The target is a DUF5659 domain-containing protein from the Parcubacteria group.

Target sequence, possibly a single domain of the protein: MDKNKYFRTANFYAACYLFSRGLELVGINKDNPQKCEFVFIDIPEREILLAAFNFGKENSPEMMVDFRKAVLAIRTLKDKLYQP

Starting nanobody (VHH), numbered sequentially along the chain: QVQLVETGGGLVQAGGSLRLSCVASGGTSGIYQVGWFRQAPGKERDFVAGIALRSGKLYYQDSVKGRFTISRDNAKNTVYLQMNSLKPEDTAVYYCKANYYETDGVLVEREVWGRGTLVTVSS

The two are predicted to dock like this:
Amino acid sequence: MDKNKYFRTANFYAACYLFSRGLELVGINKDNPQKCEFVFIDIPEREILLAAFNFGKENSPEMMVDFRKAVLAIRTLKDKLYQP
Amino acid sequence: QVQLVETGGGLVQAGGSLRLSCVASGGTSGIYQVGWFRQAPGKERDFVAGIALRSGKLYYQDSVKGRFTISRDNAKNTVYLQMNSLKPEDTAVYYCKANYYETDGVLVEREVWGRGTLVTVSS
């Protein structure tokens, strides 16, 4: 039984940010290949995180992530996006 | 679906004021965040001010804090940017952006930009 609430976004860099901040990516909805949707297990902090991403200033503390996590996010999401 | 139109731009002397309006239409009930951004010639589009509509929390870029005020009028589906003490470096095309859920209660988010309004501040 799936008890989780899900959140979907087609914005690749928003998805990378959320992944880097620790949200669990459960898959990619590829029903529309022109607008693939990254599917996360939702958390209450998700809107606050998206405000930081959408409104964050360059070098703001809210946008700071470990560079290794950012690289992992980009690689992981690209690999999943381009899998058949 | 959601459409945004900015108005209120124009030419103003340094030290002057302008009020920008971002009017939303279409399925507006799902809008949860609205922001103002600006792009000066040859520059990247930069954040100016934002509002998280469900919490009411306001966000400002440091360079505009104390001079600009973001607000909303729910009855008019409009978000305002009051710009006071304008400086020549505030010259830019100002865009509004909305983040919204496609339908109420569905957690599939989208974003939309307006086409922009030009603000010119002369010295």

All structures and binding changes described here are computed predictions, and none has been checked by experiment.

Trial 1 makes the substitution R54Y in the binder's CDR2. Against the reference (the best design so far, at this point the starting nanobody), it is predicted to give a far poorer binder. Binder R54 lies against target E47 and forms a salt bridge with it. The tyrosine variant cannot be placed on the target with confidence, so its contacts are unknown. A neutral ring cannot replace the charge pairing, which may account for the loss.

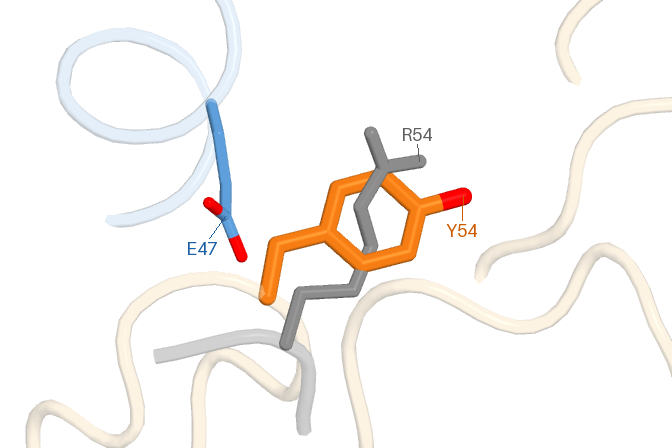
R54Y beside target E47, with the old side chain in gray, the new one in orange and the target in blue. Here and below, any dashes link polar atoms that lie close in one sampled model; only those that persist from model to model count as bonds in the text.

Trial 2 tests G35W in CDR1. The binder with this substitution is predicted to underperform the reference by a wide margin. Binder G35 only grazes target F55, and no reliable binding arrangement emerges with tryptophan. Although a nearby phenylalanine offers an aromatic partner, there is probably too little room here for so large a side chain.

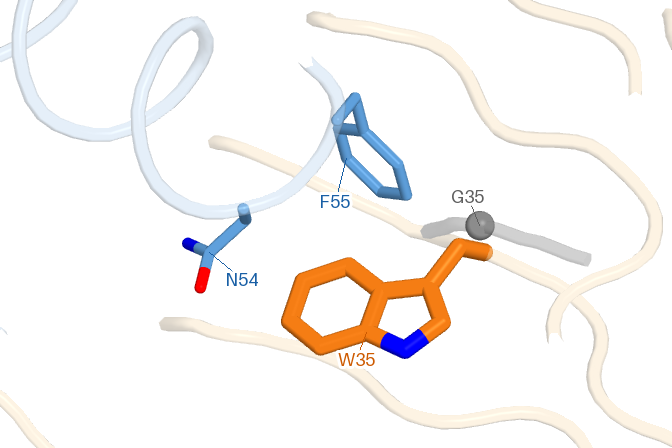
G35W with target N54 and F55.

In trial 3, given N99P in CDR3, the variant is expected to fall far short of the reference in binding. Binder N99 hydrogen-bonds to target N54, while the proline variant has no dependable placement. Proline removes the side-chain amide, but it also lacks a backbone NH and restricts the chain's geometry, so the harm may come from a distorted CDR3.

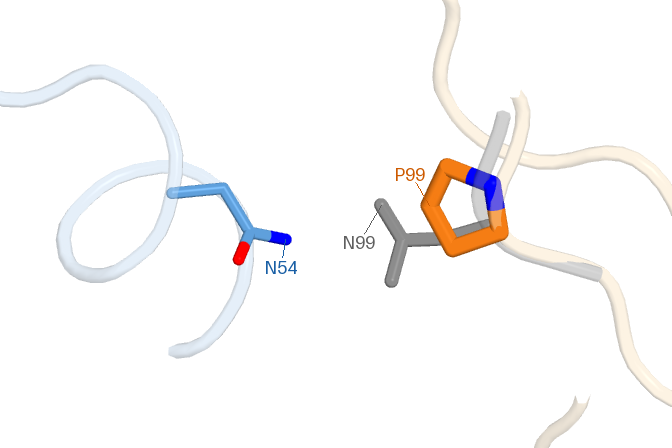
N99P with target N54.

Trial 4 introduces Y101R in CDR3, and the variant's modelled engagement with the target fades sharply. Binder Y101 rests against target F7 and R46 and hydrogen-bonds to target R46 and E47. How the arginine variant would sit is uncertain. Arginine could in principle pair with E47, but it gives up the ring and brings a positive charge toward R46, both plausible costs.

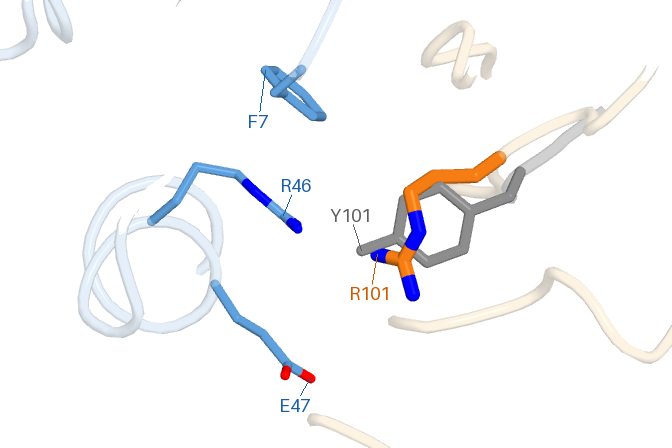
Y101R among target F7, R46 and E47.

Trial 5 makes V34A in CDR1, which is predicted to leave binding about unchanged against the reference. Valine and alanine alike make only marginal contact with target F55. Elsewhere, binder K97 gains a hydrogen bond to target N54, without an evident net benefit. The valine side chain seems to add little to the interface, and the substitution is not kept.

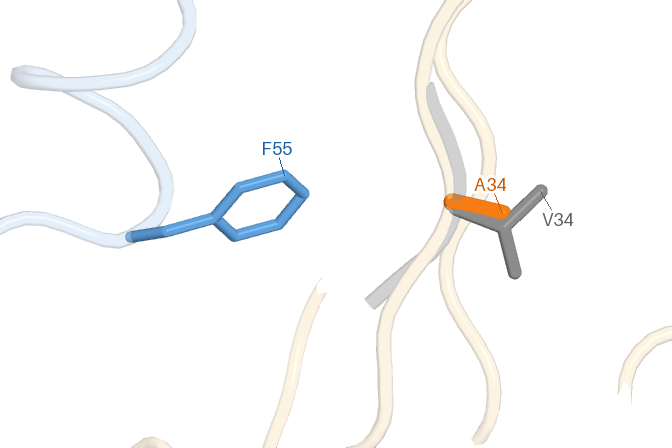
V34A with target F55.

In trial 6, the binder with L107D in CDR3 is predicted to underperform the reference. Binder L107 packs against target F7 while its backbone hydrogen-bonds to that of target R8. Aspartate keeps the backbone bond and forms a salt bridge with target R46, but loses the F7 packing. Binder Y32 also picks up contact with target L50. These gains apparently do not repay the loss of a nonpolar side chain against the phenylalanine.

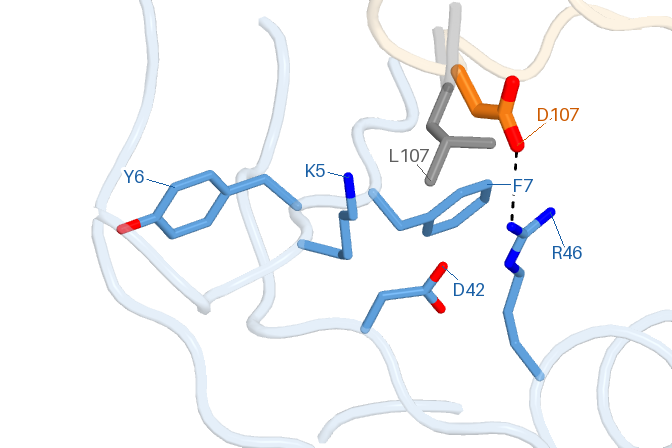
L107D with target K5, Y6, F7, D42 and R46.

Trial 7 tries L107F at the same position, and the variant is expected to fall short of the reference in binding. Its placement is too uncertain to tell whether leucine's contacts with target F7 and R8 survive. Hydrophobic character alone seems insufficient here, perhaps because a larger, rigid ring fits less well than a branched aliphatic chain.

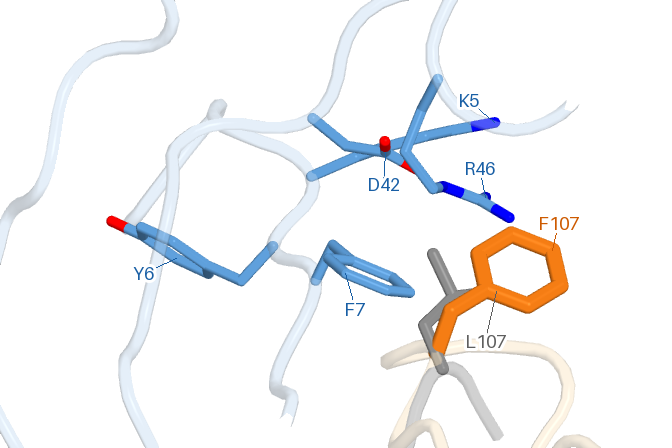
L107F with target K5, Y6, F7, D42 and R46.

Trial 8 makes I51V in CDR2, and predicted engagement with the target remains about steady. Both side chains have only a glancing contact with target F55. Trimming a carbon while keeping a branched, nonpolar residue appears to matter little this far from close packing. The reference retains I51.

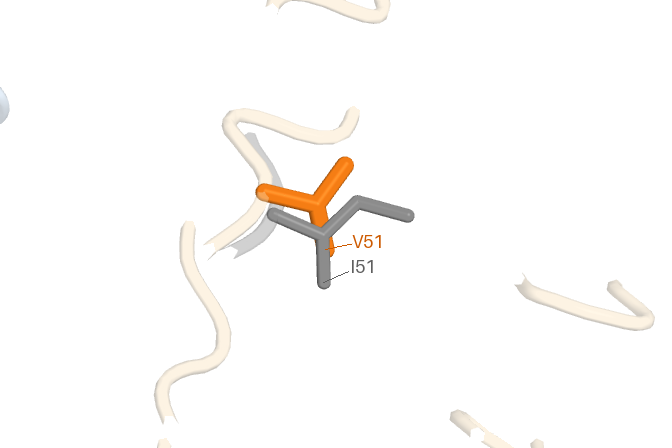
I51V, with no target residue near enough to be drawn.

Trial 9 tests Y101H, which is predicted to make a poorer binder than the reference. Histidine still packs against target R46 and hydrogen-bonds to it. It also touches target E47, but no longer hydrogen-bonds to it, and tyrosine's contact with target F7 is gone. The smaller ring probably lacks the reach that the phenol and its hydroxyl provide across this patch.

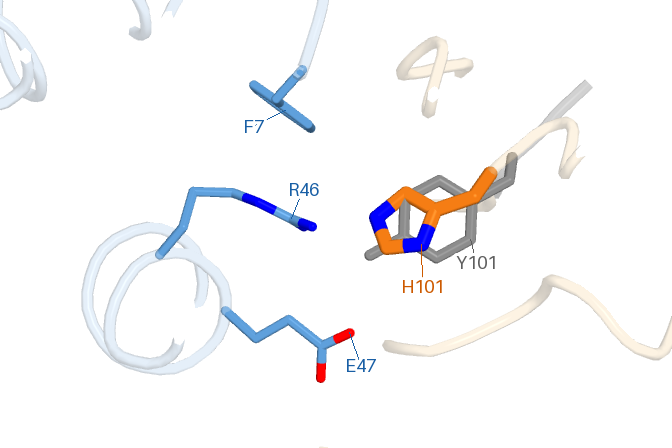
Y101H among target F7, R46 and E47.

In trial 10, the binder with G50K in CDR2 is predicted to underperform the reference severely. Binder G50 just brushes target F55, and the lysine variant yields no trustworthy complex. Binder F47 and Y59 already lie against F55, so a long, charged side chain may crowd that nonpolar cluster. A glycine with little contact can still matter through the space it leaves.

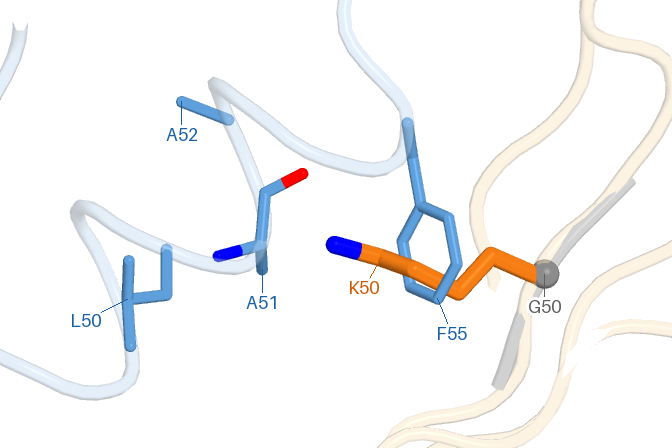
G50K, with the variant laid onto the earlier design's pose beside target L50, A51, A52 and F55.

In trial 11, given D104R in CDR3, the variant is expected to roughly equal the reference in binding. Neither aspartate nor arginine makes a lasting contact with the target, which probably explains why even a charge reversal is tolerated. The substitution is not carried forward.

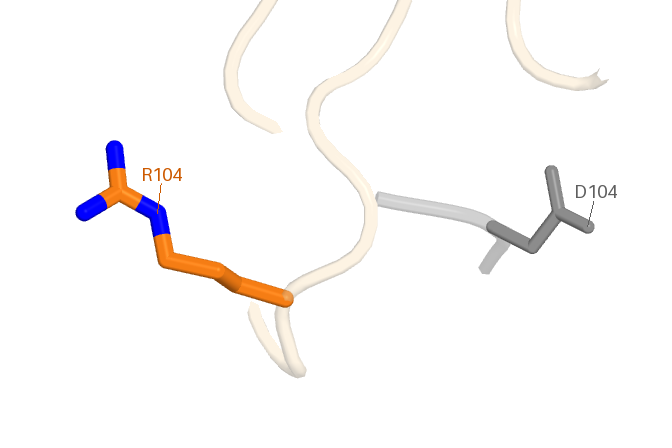
D104R, with the old binder laid onto the new pose and no target residue close enough to be drawn.

Trial 12 introduces R54V, and the variant's computed engagement with the target fades. Valine is short and uncharged, so it cannot reproduce arginine's salt bridge to target E47, and the variant's position on the target is unresolved. Both an aromatic and a small aliphatic replacement lose ground, which suggests that binder position 54 benefits from a long, positively charged side chain.

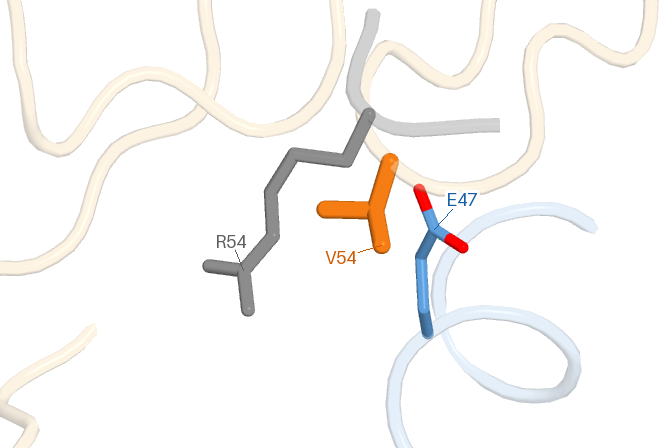
R54V beside target E47.

Trial 13 makes Q33Y in CDR1, which is predicted to leave a poorer binder than the reference. Binder Q33 sits against a target helix, touching A51 and F55 and hydrogen-bonding to N54 and the backbone of E47. No reliable contacts can be assigned to the tyrosine. Its broad, stiff ring may be too bulky for a spot so close to the helix.

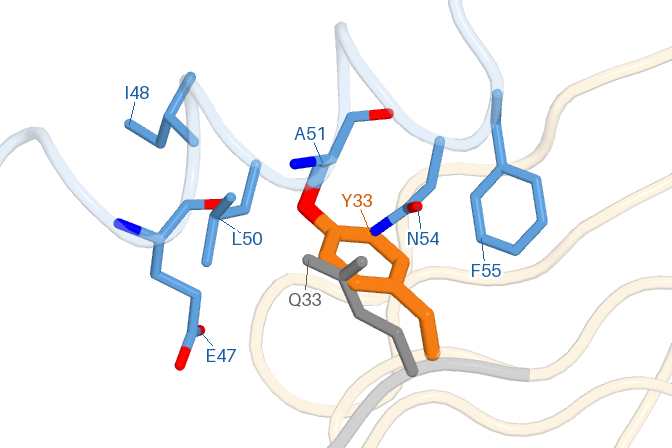
Q33Y with target E47, I48, L50, A51, N54 and F55.

In trial 14, the binder with E109D in CDR3 is predicted to outbind the reference. Binder E109 packs against target F7 and T9, hydrogen-bonds to T9 and pairs its backbone with that of target R8. Aspartate keeps the F7 contact and the backbone bond but gives up the T9 contacts. Nothing is gained, so the contacts do not explain the improvement, though a shorter side chain may sit more easily beside the target strand. E109D is carried forward into the new reference.

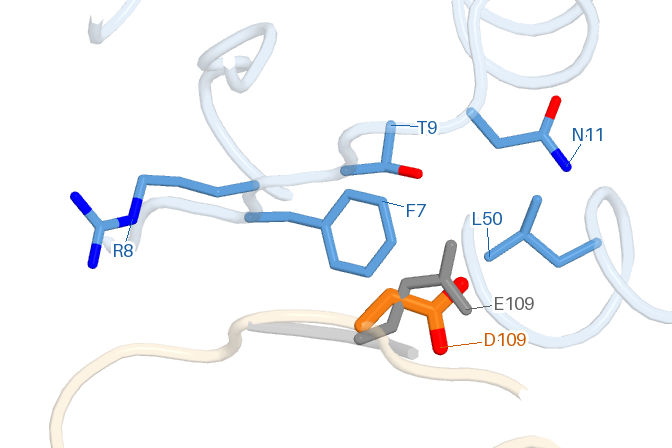
E109D with target F7, R8, T9, N11 and L50.

Trial 15 adds L107S, and the variant is expected to fall short of this new reference in binding. Serine preserves the backbone bond to target R8 and still touches target F7, though it offers much less nonpolar surface. Elsewhere, binder N99 loses its hydrogen bond to target N54, binder V106 leaves target R8, and binder Y101 trades packing on target F7 for E47. With aspartate, phenylalanine and serine all faring worse, leucine's combination of size and hydrophobicity seems to suit this site.

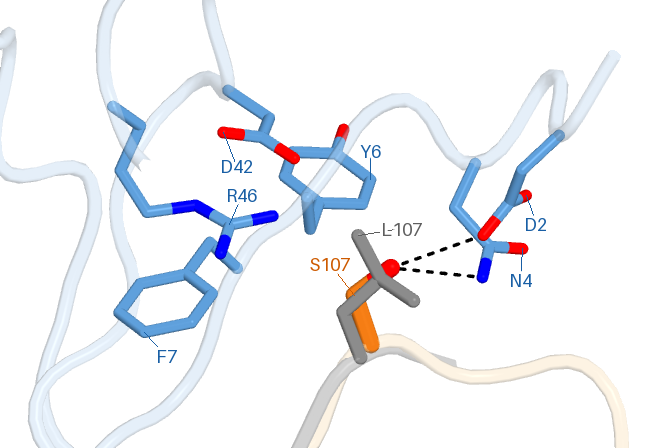
L107S with target D2, N4, Y6, F7, D42 and R46.

Trial 16 tests G35R, and modelled engagement with the target drops steeply. Arginine packs against target N54 and F55, where glycine had only a faint contact with F55, and binder Y101 gains packing on target E47. However, binder Q33 loses its bond to the E47 backbone, and binder Q33 and Y59 both lose contact with target A51. As with tryptophan, bulk at position 35 probably keeps the helix from seating closely.

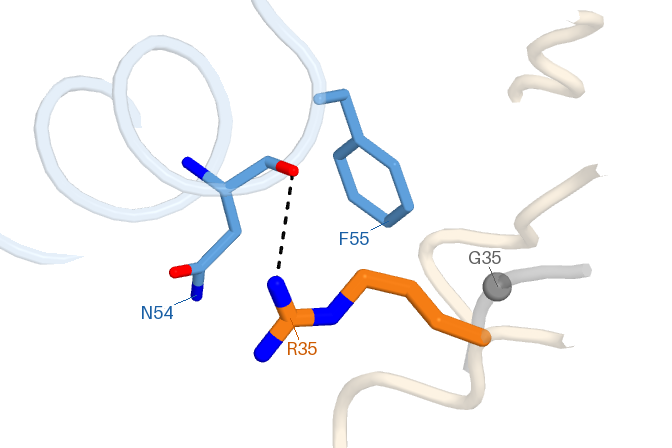
G35R with target N54 and F55.

Trial 17 makes V108W in CDR3, which is predicted to weaken binding relative to the reference. Both residues lie against target R8, so the contacts do not account for the difference. One possibility is that valine, which favors an extended backbone, better supports the pairing of its neighbors with the target strand.

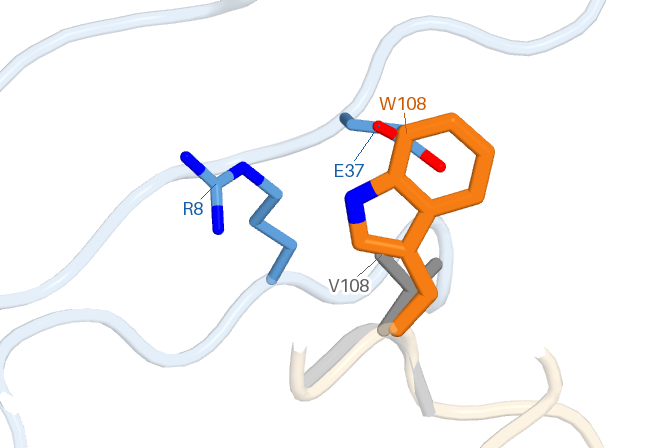
V108W with target R8 and E37.

In trial 18, the binder with D109N is predicted to roughly match the reference. Asparagine keeps the packing against target F7 and the backbone bond to target R8, and adds contact with target T9. Since a neutral residue of the same length does about as well, aspartate's advantage over glutamate probably lies in its length, and the charge seems dispensable. The reference keeps D109.

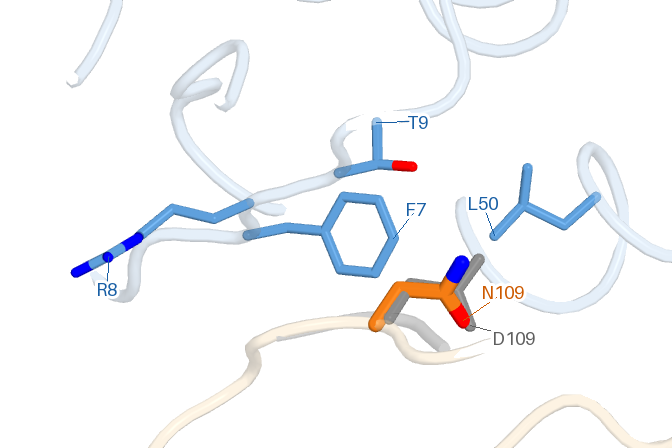
D109N with target F7, R8, T9 and L50.

In trial 19, given Q33L, the variant is expected to surpass the reference in binding. Leucine gives up glutamine's hydrogen bonds to target E47 and N54, keeps the packing against target A51 and F55, and also reaches target L50. Binder K97 takes over from binder N99 in bonding to N54, and binder Y101 gains packing on E47. This largely nonpolar face of the helix seems to prefer a medium-sized aliphatic side chain to either an amide or a bulky tyrosine. Q33L is carried forward.

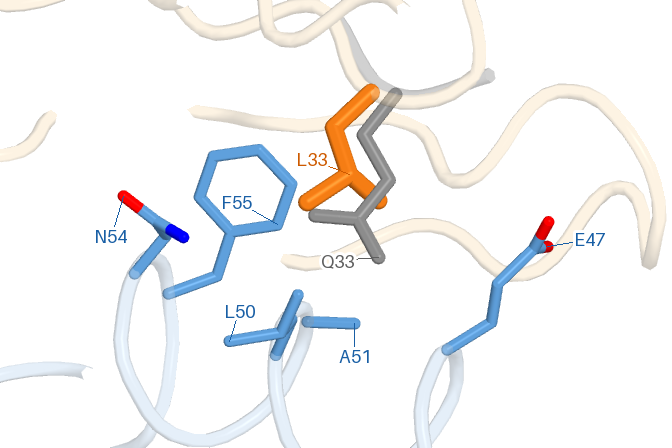
Q33L with target E47, L50, A51, N54 and F55.

The best design overall is Q33L+E109D. It is predicted to bind far better than the starting nanobody, and its interface is modelled with moderate confidence.

Final sequence: QVQLVETGGGLVQAGGSLRLSCVASGGTSGIYLVGWFRQAPGKERDFVAGIALRSGKLYYQDSVKGRFTISRDNAKNTVYLQMNSLKPEDTAVYYCKANYYETDGVLVDREVWGRGTLVTVSS

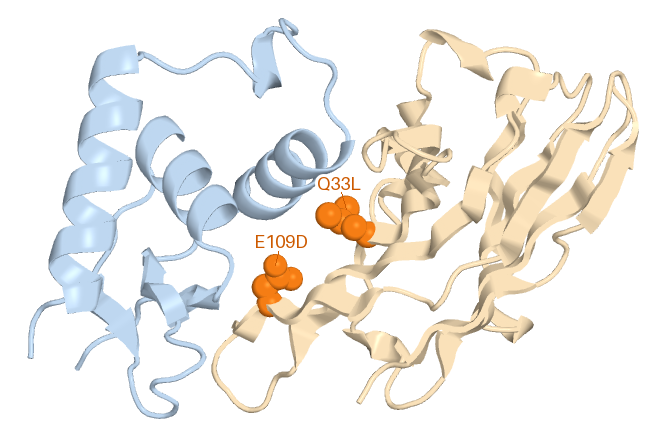
The whole final complex, with the target in pale blue, the binder in pale orange and the Q33L+E109D side chains as orange spheres.

Against this target, the predictions favor a binder that covers the nonpolar face of the helix and runs CDR3 along the strand containing target F7 and R8. On the helix, they favor leucine at binder position 33 against target L50, A51 and F55, with the aromatic binder residues F47 and Y59 also meeting F55. At the charged end, they favor arginine at binder 54 to pair with target E47, and tyrosine at binder 101 to hydrogen-bond to both R46 and E47.

Along the strand, binder positions 107 and 109 supply backbone hydrogen bonds. The favored side chains are leucine at 107 against target F7, valine over tryptophan at 108, and a short aspartate or asparagine at 109. The final model also pairs binder D62 with target K57, binder K97 with target N54, binder R110 with target E37 and binder E111 with target N11, although no trial substitutes those positions.

Binder positions 34, 51 and 104 tolerate the substitutions tried, without predicted gain. The predictions argue against large side chains in place of binder G35 or G50, proline at 99, aromatic rings at 33 or 107, removing the positive charge at 54, and trading the nonpolar packing at 107 for a salt bridge.